User: How does a nanobody grip a mostly helical surface that mixes aromatic rings with both acidic and basic side chains? The target is an Immunity protein 30 domain-containing protein.

Target sequence: MDIETLVQRLNAINPNDESLYEVDAIIALLNNLDVHEAKKAIEPLLKIFERLDEGHYDGVLWSIIHGIEGLKEYEDDLIVSVNRCPNEYNLLMINRILNSGQRTFKSTDYLSLLQDLHRDNKLSPYLKGEIGDYIDRHS

Starting nanobody: EVQLVESGGGLVQPGRSLTLSCAASGFTVRDAYMGWYRQAPGKQRELVAAIYSSYINYADSVKGRFTISRDNAKNSIYLQMNSLRPEDTALYYCAADLMRTGGTYWGQGTQVTVSS

Predicted complex (target, then binder):
């Protein structure tokens, strides 16, 4: 199965219904592709998080995190995703990068990015609480 | 401090069974995405089985032969490995992913060798 078909399947997933569970099979198929082709799935995988209802927890969401991290070179897409639609999972991935000791990527300082988001009045109190905890952890 | 300690590995004949154990401290296994991974010589580490709440996932190569389970009272997870094959020979690791810290934590591994 080619990458364009897999990307179309990822884009069709509603993470708030049972179609989310298709992700494990899609990630397994990505592992059979050339890595440069498979990296095209990073943005579609991140967009699944962008469609997720706040406070939704499922083990398959960790499969997405591990899948993206295993592909490598995801930082540009992650930063774009966070700026477009900050959510529990893309912010968790920022925190995971900070845990590894990496403070910057190109012109982006991750702690500064979190501080800017924390000041954003449009984010929910729940998400601002998560961001605040991450800032405290790395300050 | 988060720690994961695996046990139960060993040398067994093909077709036999083993149970691996992973004792966790510094967090509650109920609240974590827990997994068993394995790495054979010269190969990349691969997921064998994962458990999180009611979610369970298995690698295709072990479905029907291996069972992951969790004992919240003992703060432990287990891997029941039945019908073992030589290709199951690997160093088996317990791992935990924690939402609260965002960290992935690994045990030191336990060796499983399946040999005639």
């Amino acid at each position: 199965m080619d990458i364009e078909t897999l990307v179309q399947r990822l884009n069709a997933i509603n993470p708030n219904d049972e179609s989310l569970y298709e992700v494990d099979a899609i990630i397994a198929l990505l592992n059979n592709l050339d890595v440069h082709e498979a990296k095209k799935a990073i943005e579609p995988l991140l967009k699944i998080f962008e469609r997720l209802d706040e406070g939704h927890y499922d083990g398959v969401l960790w499969s997405i995190i591990h899948g993206i991290e295993g592909l490598k070179e995801y930082e540009d897409d992650l930063i774009v995703s966070v700026n477009r639609c900050p959510n529990e999972y893309n912010l968790l991935m920022i925190n995971r990068i900070l845990n590894s000791g990496q403070r910057t990527f190109k012109s982006t300082d991750y702690l500064s990015l979190l501080q800017d988001l924390h000041r954003d009045n449009k984010l929910s109190p729940y998400l601002k609480g998560e961001i605040g905890d991450y800032i405290d952890r790395h300050s | 401090e988060v720690q994961l300690v695996e046990s139960g590995g060993g040398l067994v004949q093909p077709g036999r069974s083993l149970t691996l154990s992973c004792a966790a401290s510094g967090f509650t296994v109920r609240d974590a995405y827990m997994g068993w991974y394995r790495q054979a010589p010269g190969k990349q580490r691969e997921l064998v089985a994962a458990i999180y709440s009611s979610y369970i996932n298995y690698a295709d190569s072990v479905k029907g032969r291996f069972t992951i389970s969790r004992d919240n009272a003992k703060n432990s997870i287990y891997l029941q490995m039945n019908s073992l094959r030589p290709e199951d020979t690997a160093l088996y690791y317990c791992a935990a992913d924690l939402m609260r810290t965002g960290g992935t934590y690994w045990g030191q591994g336990t060796q499983v060798t399946v040999s005639s």

Expert: It has to cover nonpolar surface while finding partners for the polar groups it buries. All structures and binding outcomes here are computed, with none measured. Numbering runs sequentially along each chain, without an antibody scheme. Each mutant is made from the best binder so far, the parent.

User: Should p.Tyr52Leu go into the affinity-maturation round?

Expert: Yes; it is predicted to boost binding and is carried forward. In CDR2, Tyr52 lies against target Asp58 and Gly59, whereas leucine reaches target Trp62. A smaller, flexible side chain may fit more easily here.

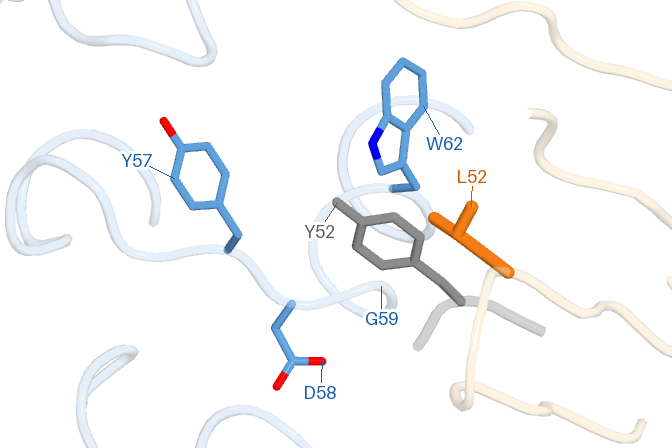
p.Tyr52Leu, old side chain gray and new orange, with target Tyr57, Asp58, Gly59 and Trp62 in blue. The close-ups each come from a single predicted structure, whose polar contacts are dashed; the text goes by what most predictions agree on, which may be fewer bonds.

User: Should I expect p.Asn57Lys to boost binding?

Expert: Yes, a boost is predicted, and this becomes the parent. Asn57 in CDR2 simply rests against target Asp24. Lysine adds a salt bridge to that carboxylate and a hydrogen bond to target Ser63, which probably explains the gain.

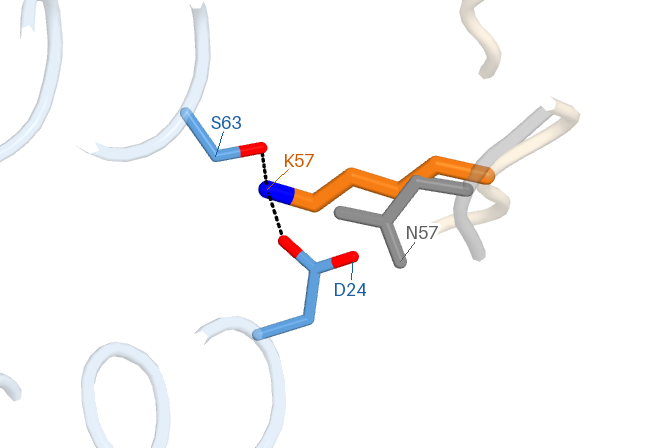
p.Asn57Lys with target Asp24 and Ser63.

User: Tell me if p.Gly103Leu compromises binding.

Expert: No, predicted binding is intact but no better, so the parent stays. Gly103 in CDR3 grazes target Arg96 and Asn99. Leucine settles against Asn99, which also gains a hydrogen bond from the binder's Gly102 backbone, without evident benefit.

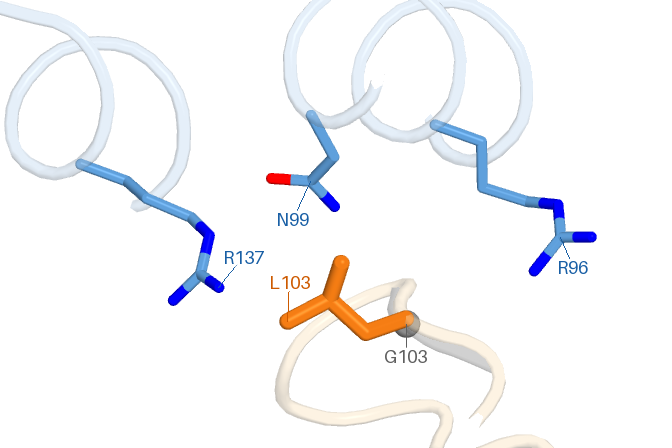
p.Gly103Leu with target Arg96, Asn99 and Arg137.

User: Statement: p.Tyr33Glu would impair recognition of the target. True?

Expert: True, modelled recognition is severely impaired. Tyr33 in CDR1 covers target Gly59, Trp62 and His66, and with glutamate the binder cannot be reliably placed. A carboxylate is probably a poor substitute for a ring on this aromatic patch.

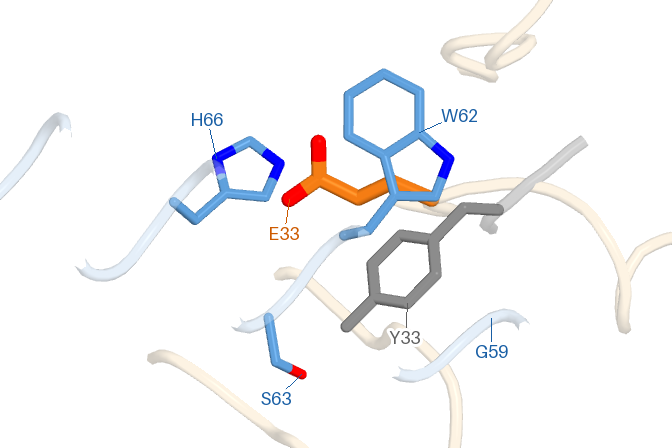
p.Tyr33Glu with target Gly59, Trp62, Ser63 and His66.

User: Predict the direction in which p.Leu98Phe shifts affinity.

Expert: Downward; affinity is expected to drop. Leu98 in CDR3 only brushes target Trp62, and phenylalanine adds just a glancing contact with target Leu92. Binder Asp31 and Leu52 lose contacts with target Tyr57 and Asp58, respectively, so the bulkier ring may disturb neighbouring loops.

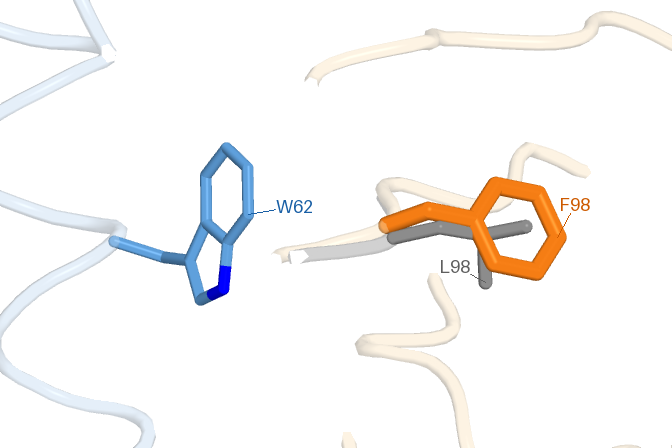
p.Leu98Phe with target Trp62.

User: Is the p.Tyr55Val + p.Asp97Tyr mutant a stronger or weaker binder than the parent?

Expert: Far weaker, by prediction, with no dependable bound structure. In the parent, Tyr55 hydrogen-bonds to target Asp24 and Ser63 and lies against Tyr21, Gly59 and Val60. Binder Asp97 touches target Trp62, hydrogen-bonds to His66 and pairs with Arg96. Losing either network could explain the decline.

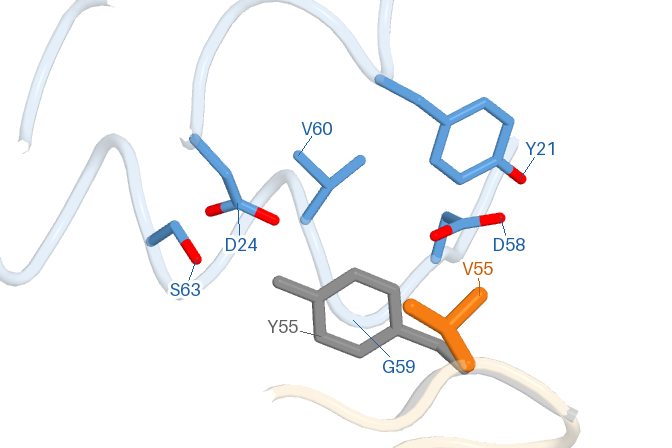
p.Tyr55Val laid onto the parent's pose, with target Tyr21, Asp24, Gly59, Val60 and Ser63.

User: Does p.Gly102Arg belong in the affinity-maturation round?

Expert: No; it is predicted to undermine binding badly. The backbone of Gly102 in CDR3 hydrogen-bonds to target Arg96. Arginine loses that bond and only skims target Asn99 and Arg137, while binder Thr104 also loses its bond to Arg96. The loop may lack room for a side chain here.

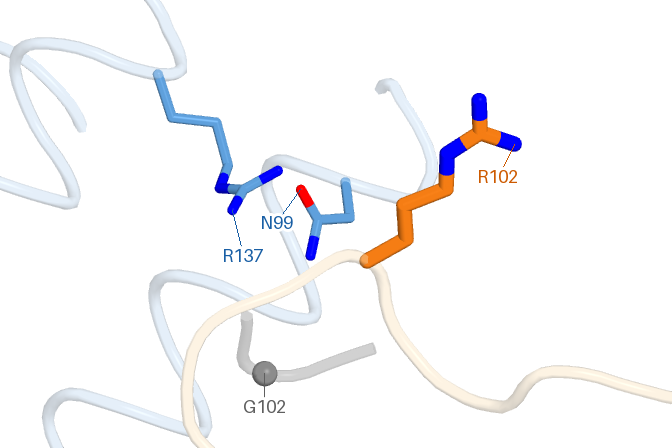
p.Gly102Arg with target Asn99 and Arg137, the parent laid onto the new pose.

User: Should I expect p.Ala32Gly + p.Leu52Val to boost binding?

Expert: No, expect a steep decline. Binder Ala32 grazes target Tyr57, and Leu52 now rests on target Tyr57, Asp58 and Gly59; the mutant's placement is uncertain. Glycine may loosen CDR1, or valine may reach too little, but the effects cannot be separated.

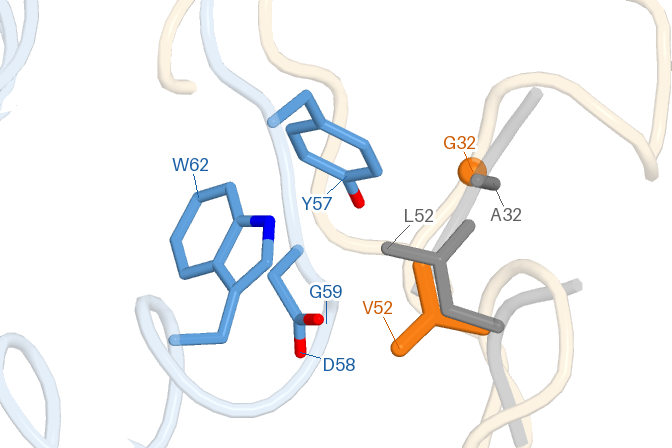
p.Ala32Gly + p.Leu52Val with target Tyr57, Asp58, Gly59 and Trp62.

User: Tell me if p.Leu52Gln compromises binding.

Expert: No, computed binding holds level, and the parent keeps leucine. Glutamine gives up packing against target Tyr57 and Asp58 but stays on Gly59 and hydrogen-bonds to its backbone, apparently an even trade.

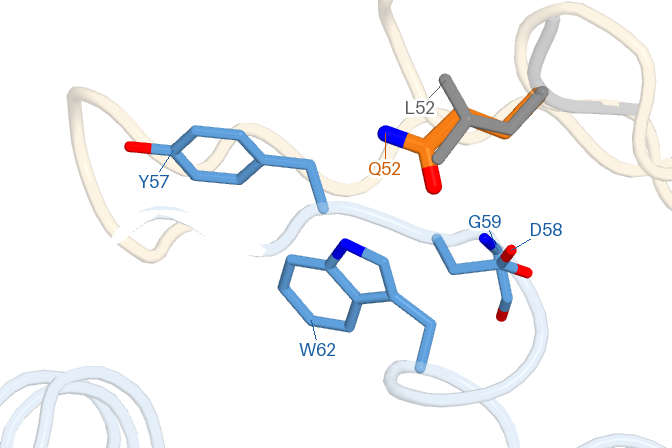
p.Leu52Gln with target Tyr57, Asp58, Gly59 and Trp62.

User: Statement: p.Tyr33Ala would impair recognition. True?

Expert: True, predicted recognition suffers greatly, and no trustworthy complex emerges. A methyl group presumably cannot span target Gly59, Trp62 and His66 as the ring does. Since alanine is neutral, glutamate's charge is unlikely to be the whole problem at this position.

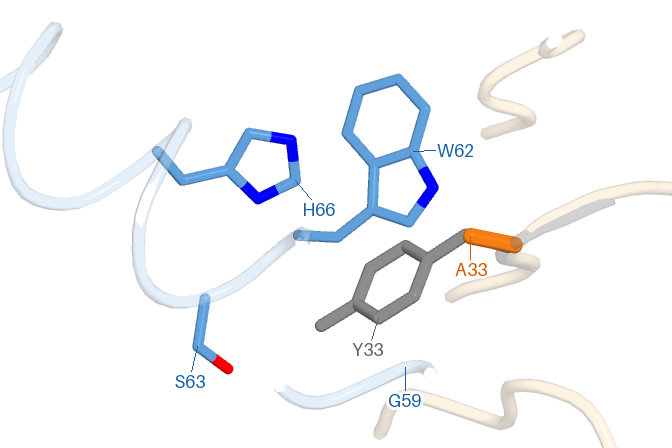
p.Tyr33Ala laid onto the parent's pose, with target Gly59, Trp62, Ser63 and His66.

User: Which way does p.Tyr33Ile shift affinity?

Expert: Sharply downward in the prediction, again without a reliable arrangement. Isoleucine is hydrophobic but branched, which suggests that target Trp62 and His66 need a broad, flat partner such as the tyrosine ring.

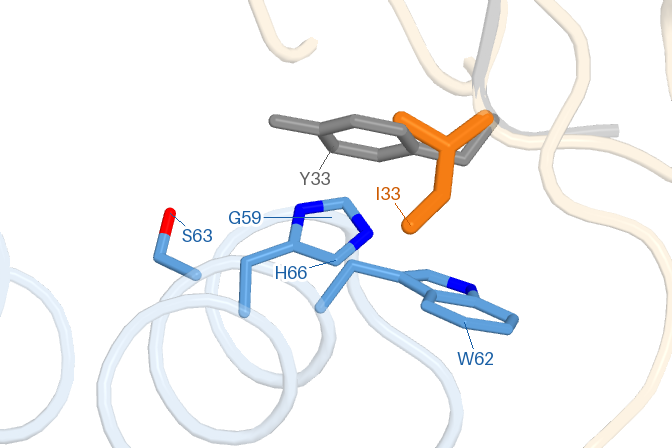
p.Tyr33Ile laid onto the parent's pose, with target Gly59, Trp62, Ser63 and His66.

User: Is p.Arg100Lys + p.Gly103Asp stronger or weaker than the parent?

Expert: Stronger, as modelled, and both CDR3 edits are carried forward. Arg100's backbone bond to target Arg137 gives way to a salt bridge from Lys100 to target Asp133. Where glycine makes little contact, Asp103 pairs with target Arg137 and hydrogen-bonds to Asn99. Matching charges probably helps, though neither edit can take sole credit.

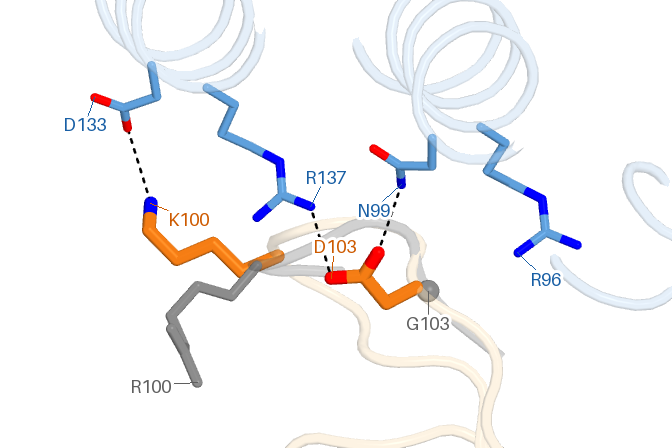
p.Arg100Lys + p.Gly103Asp with target Arg96, Asn99, Asp133 and Arg137.

User: Should p.Asp97Asn + p.Asp103Leu go into affinity maturation?

Expert: No; predicted binding falls drastically, leaving no credible docking. The two binder aspartates form salt bridges with target Arg96 and Arg137, respectively. Neutral replacements cannot do that, which plausibly matters, though each edit's share is unknown.

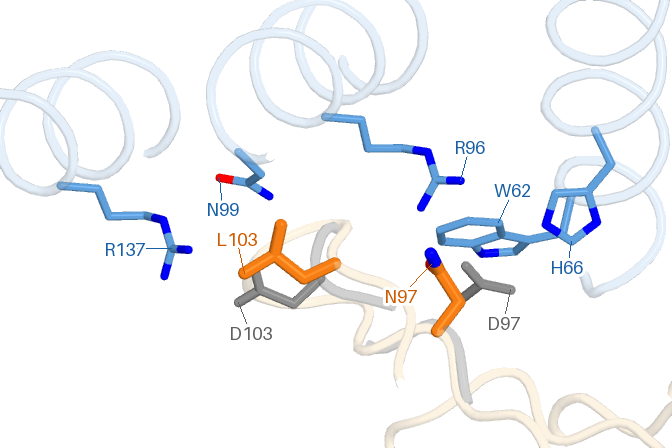
p.Asp97Asn + p.Asp103Leu laid onto the parent's pose, with target Trp62, His66, Arg96, Asn99 and Arg137.

User: Should I expect a boost from p.Gly102Ala?

Expert: No, expect a large decline. Alanine loses glycine's backbone bond to target Arg96 and hardly engages Leu92, Arg96 or Asn99. Binder Thr101 trades its backbone bonds to target Asn95 and Asn99 for one to Arg137. Even a methyl group seems to upset this loop's fit.

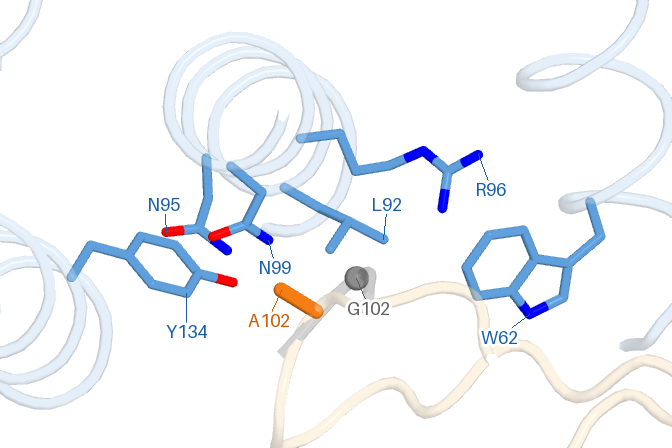
p.Gly102Ala with target Leu92, Asn95, Arg96 and Asn99.

User: Tell me if p.Lys57Thr + p.Asp103Leu compromises binding.

Expert: Yes, modelled binding is compromised. Threonine loses lysine's salt bridge to target Asp24 and its bond to Ser63. Leucine still touches target Asn99, but without aspartate's hydrogen bond or its bridge to Arg137. Extra packing by binder Met99 on target Tyr89 and Leu92 apparently cannot compensate.

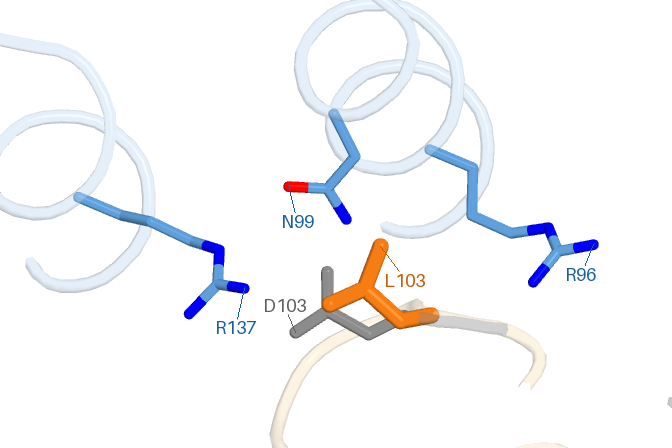
p.Asp103Leu with target Arg96, Asn99 and Arg137.

User: Statement: p.Tyr33Phe + p.Asp103Asn would impair recognition. True?

Expert: True, recognition is predicted to weaken. Phenylalanine keeps the ring's contacts with target Trp62 and His66 and also touches Gly59. Asparagine retains the bond to target Asn99 but loses the bridge to Arg137. The missing charge is a plausible cause, although the missing hydroxyl may contribute.

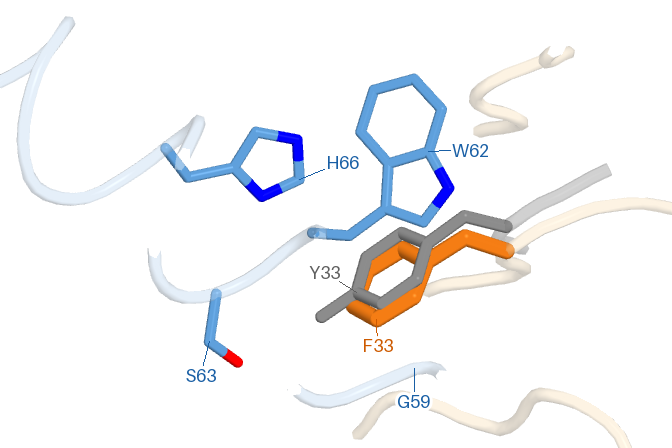
p.Tyr33Phe with target Gly59, Trp62, Ser63 and His66.

User: Predict how p.Leu52Gln shifts affinity in the current parent.

Expert: In neither direction; computed affinity is about unchanged, so leucine stays. Both side chains rest on target Gly59, consistent with this position accepting a medium-sized residue of either polarity.

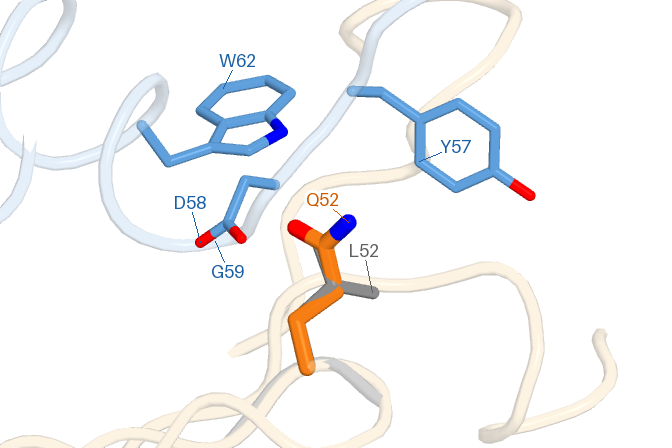
p.Leu52Gln with target Tyr57, Asp58, Gly59 and Trp62.

User: Which design ranks best overall?

Expert: The one carrying p.Tyr52Leu + p.Asn57Lys + p.Arg100Lys + p.Gly103Asp. It is predicted to bind far better than the start, with a confidently modelled interface.

Final nanobody: EVQLVESGGGLVQPGRSLTLSCAASGFTVRDAYMGWYRQAPGKQRELVAAILSSYIKYADSVKGRFTISRDNAKNSIYLQMNSLRPEDTALYYCAADLMKTGDTYWGQGTQVTVSS

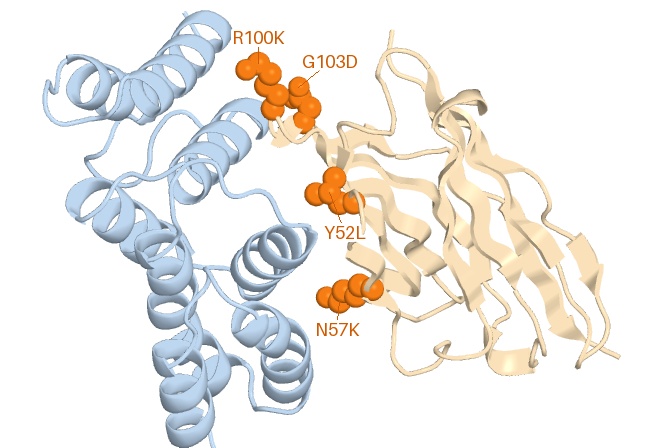
The final complex, target pale blue and binder pale orange, with side chains that differ from the start as orange spheres.

User: What does this target want from a binder?

Expert: The predictions favor an aromatic ring at binder position 33 against target Trp62 and His66, and leucine or glutamine at 52 beside target Gly59. They also favor complementary charges: binder Lys57 for target Asp24, and Lys100 together with Asp103 for target Asp133 and Arg137. Binder Gly102 appears to let the CDR3 backbone bond to target Asn95, Arg96 and Asn99. Binder Tyr55 and Asp97, bonded to target Asp24 and Arg96 respectively, look worth keeping, although neither is edited alone.

In the binder, the predictions argue against a nonaromatic residue at 33, a side chain at 102, phenylalanine at 98, and giving up salt bridges for neutral contacts.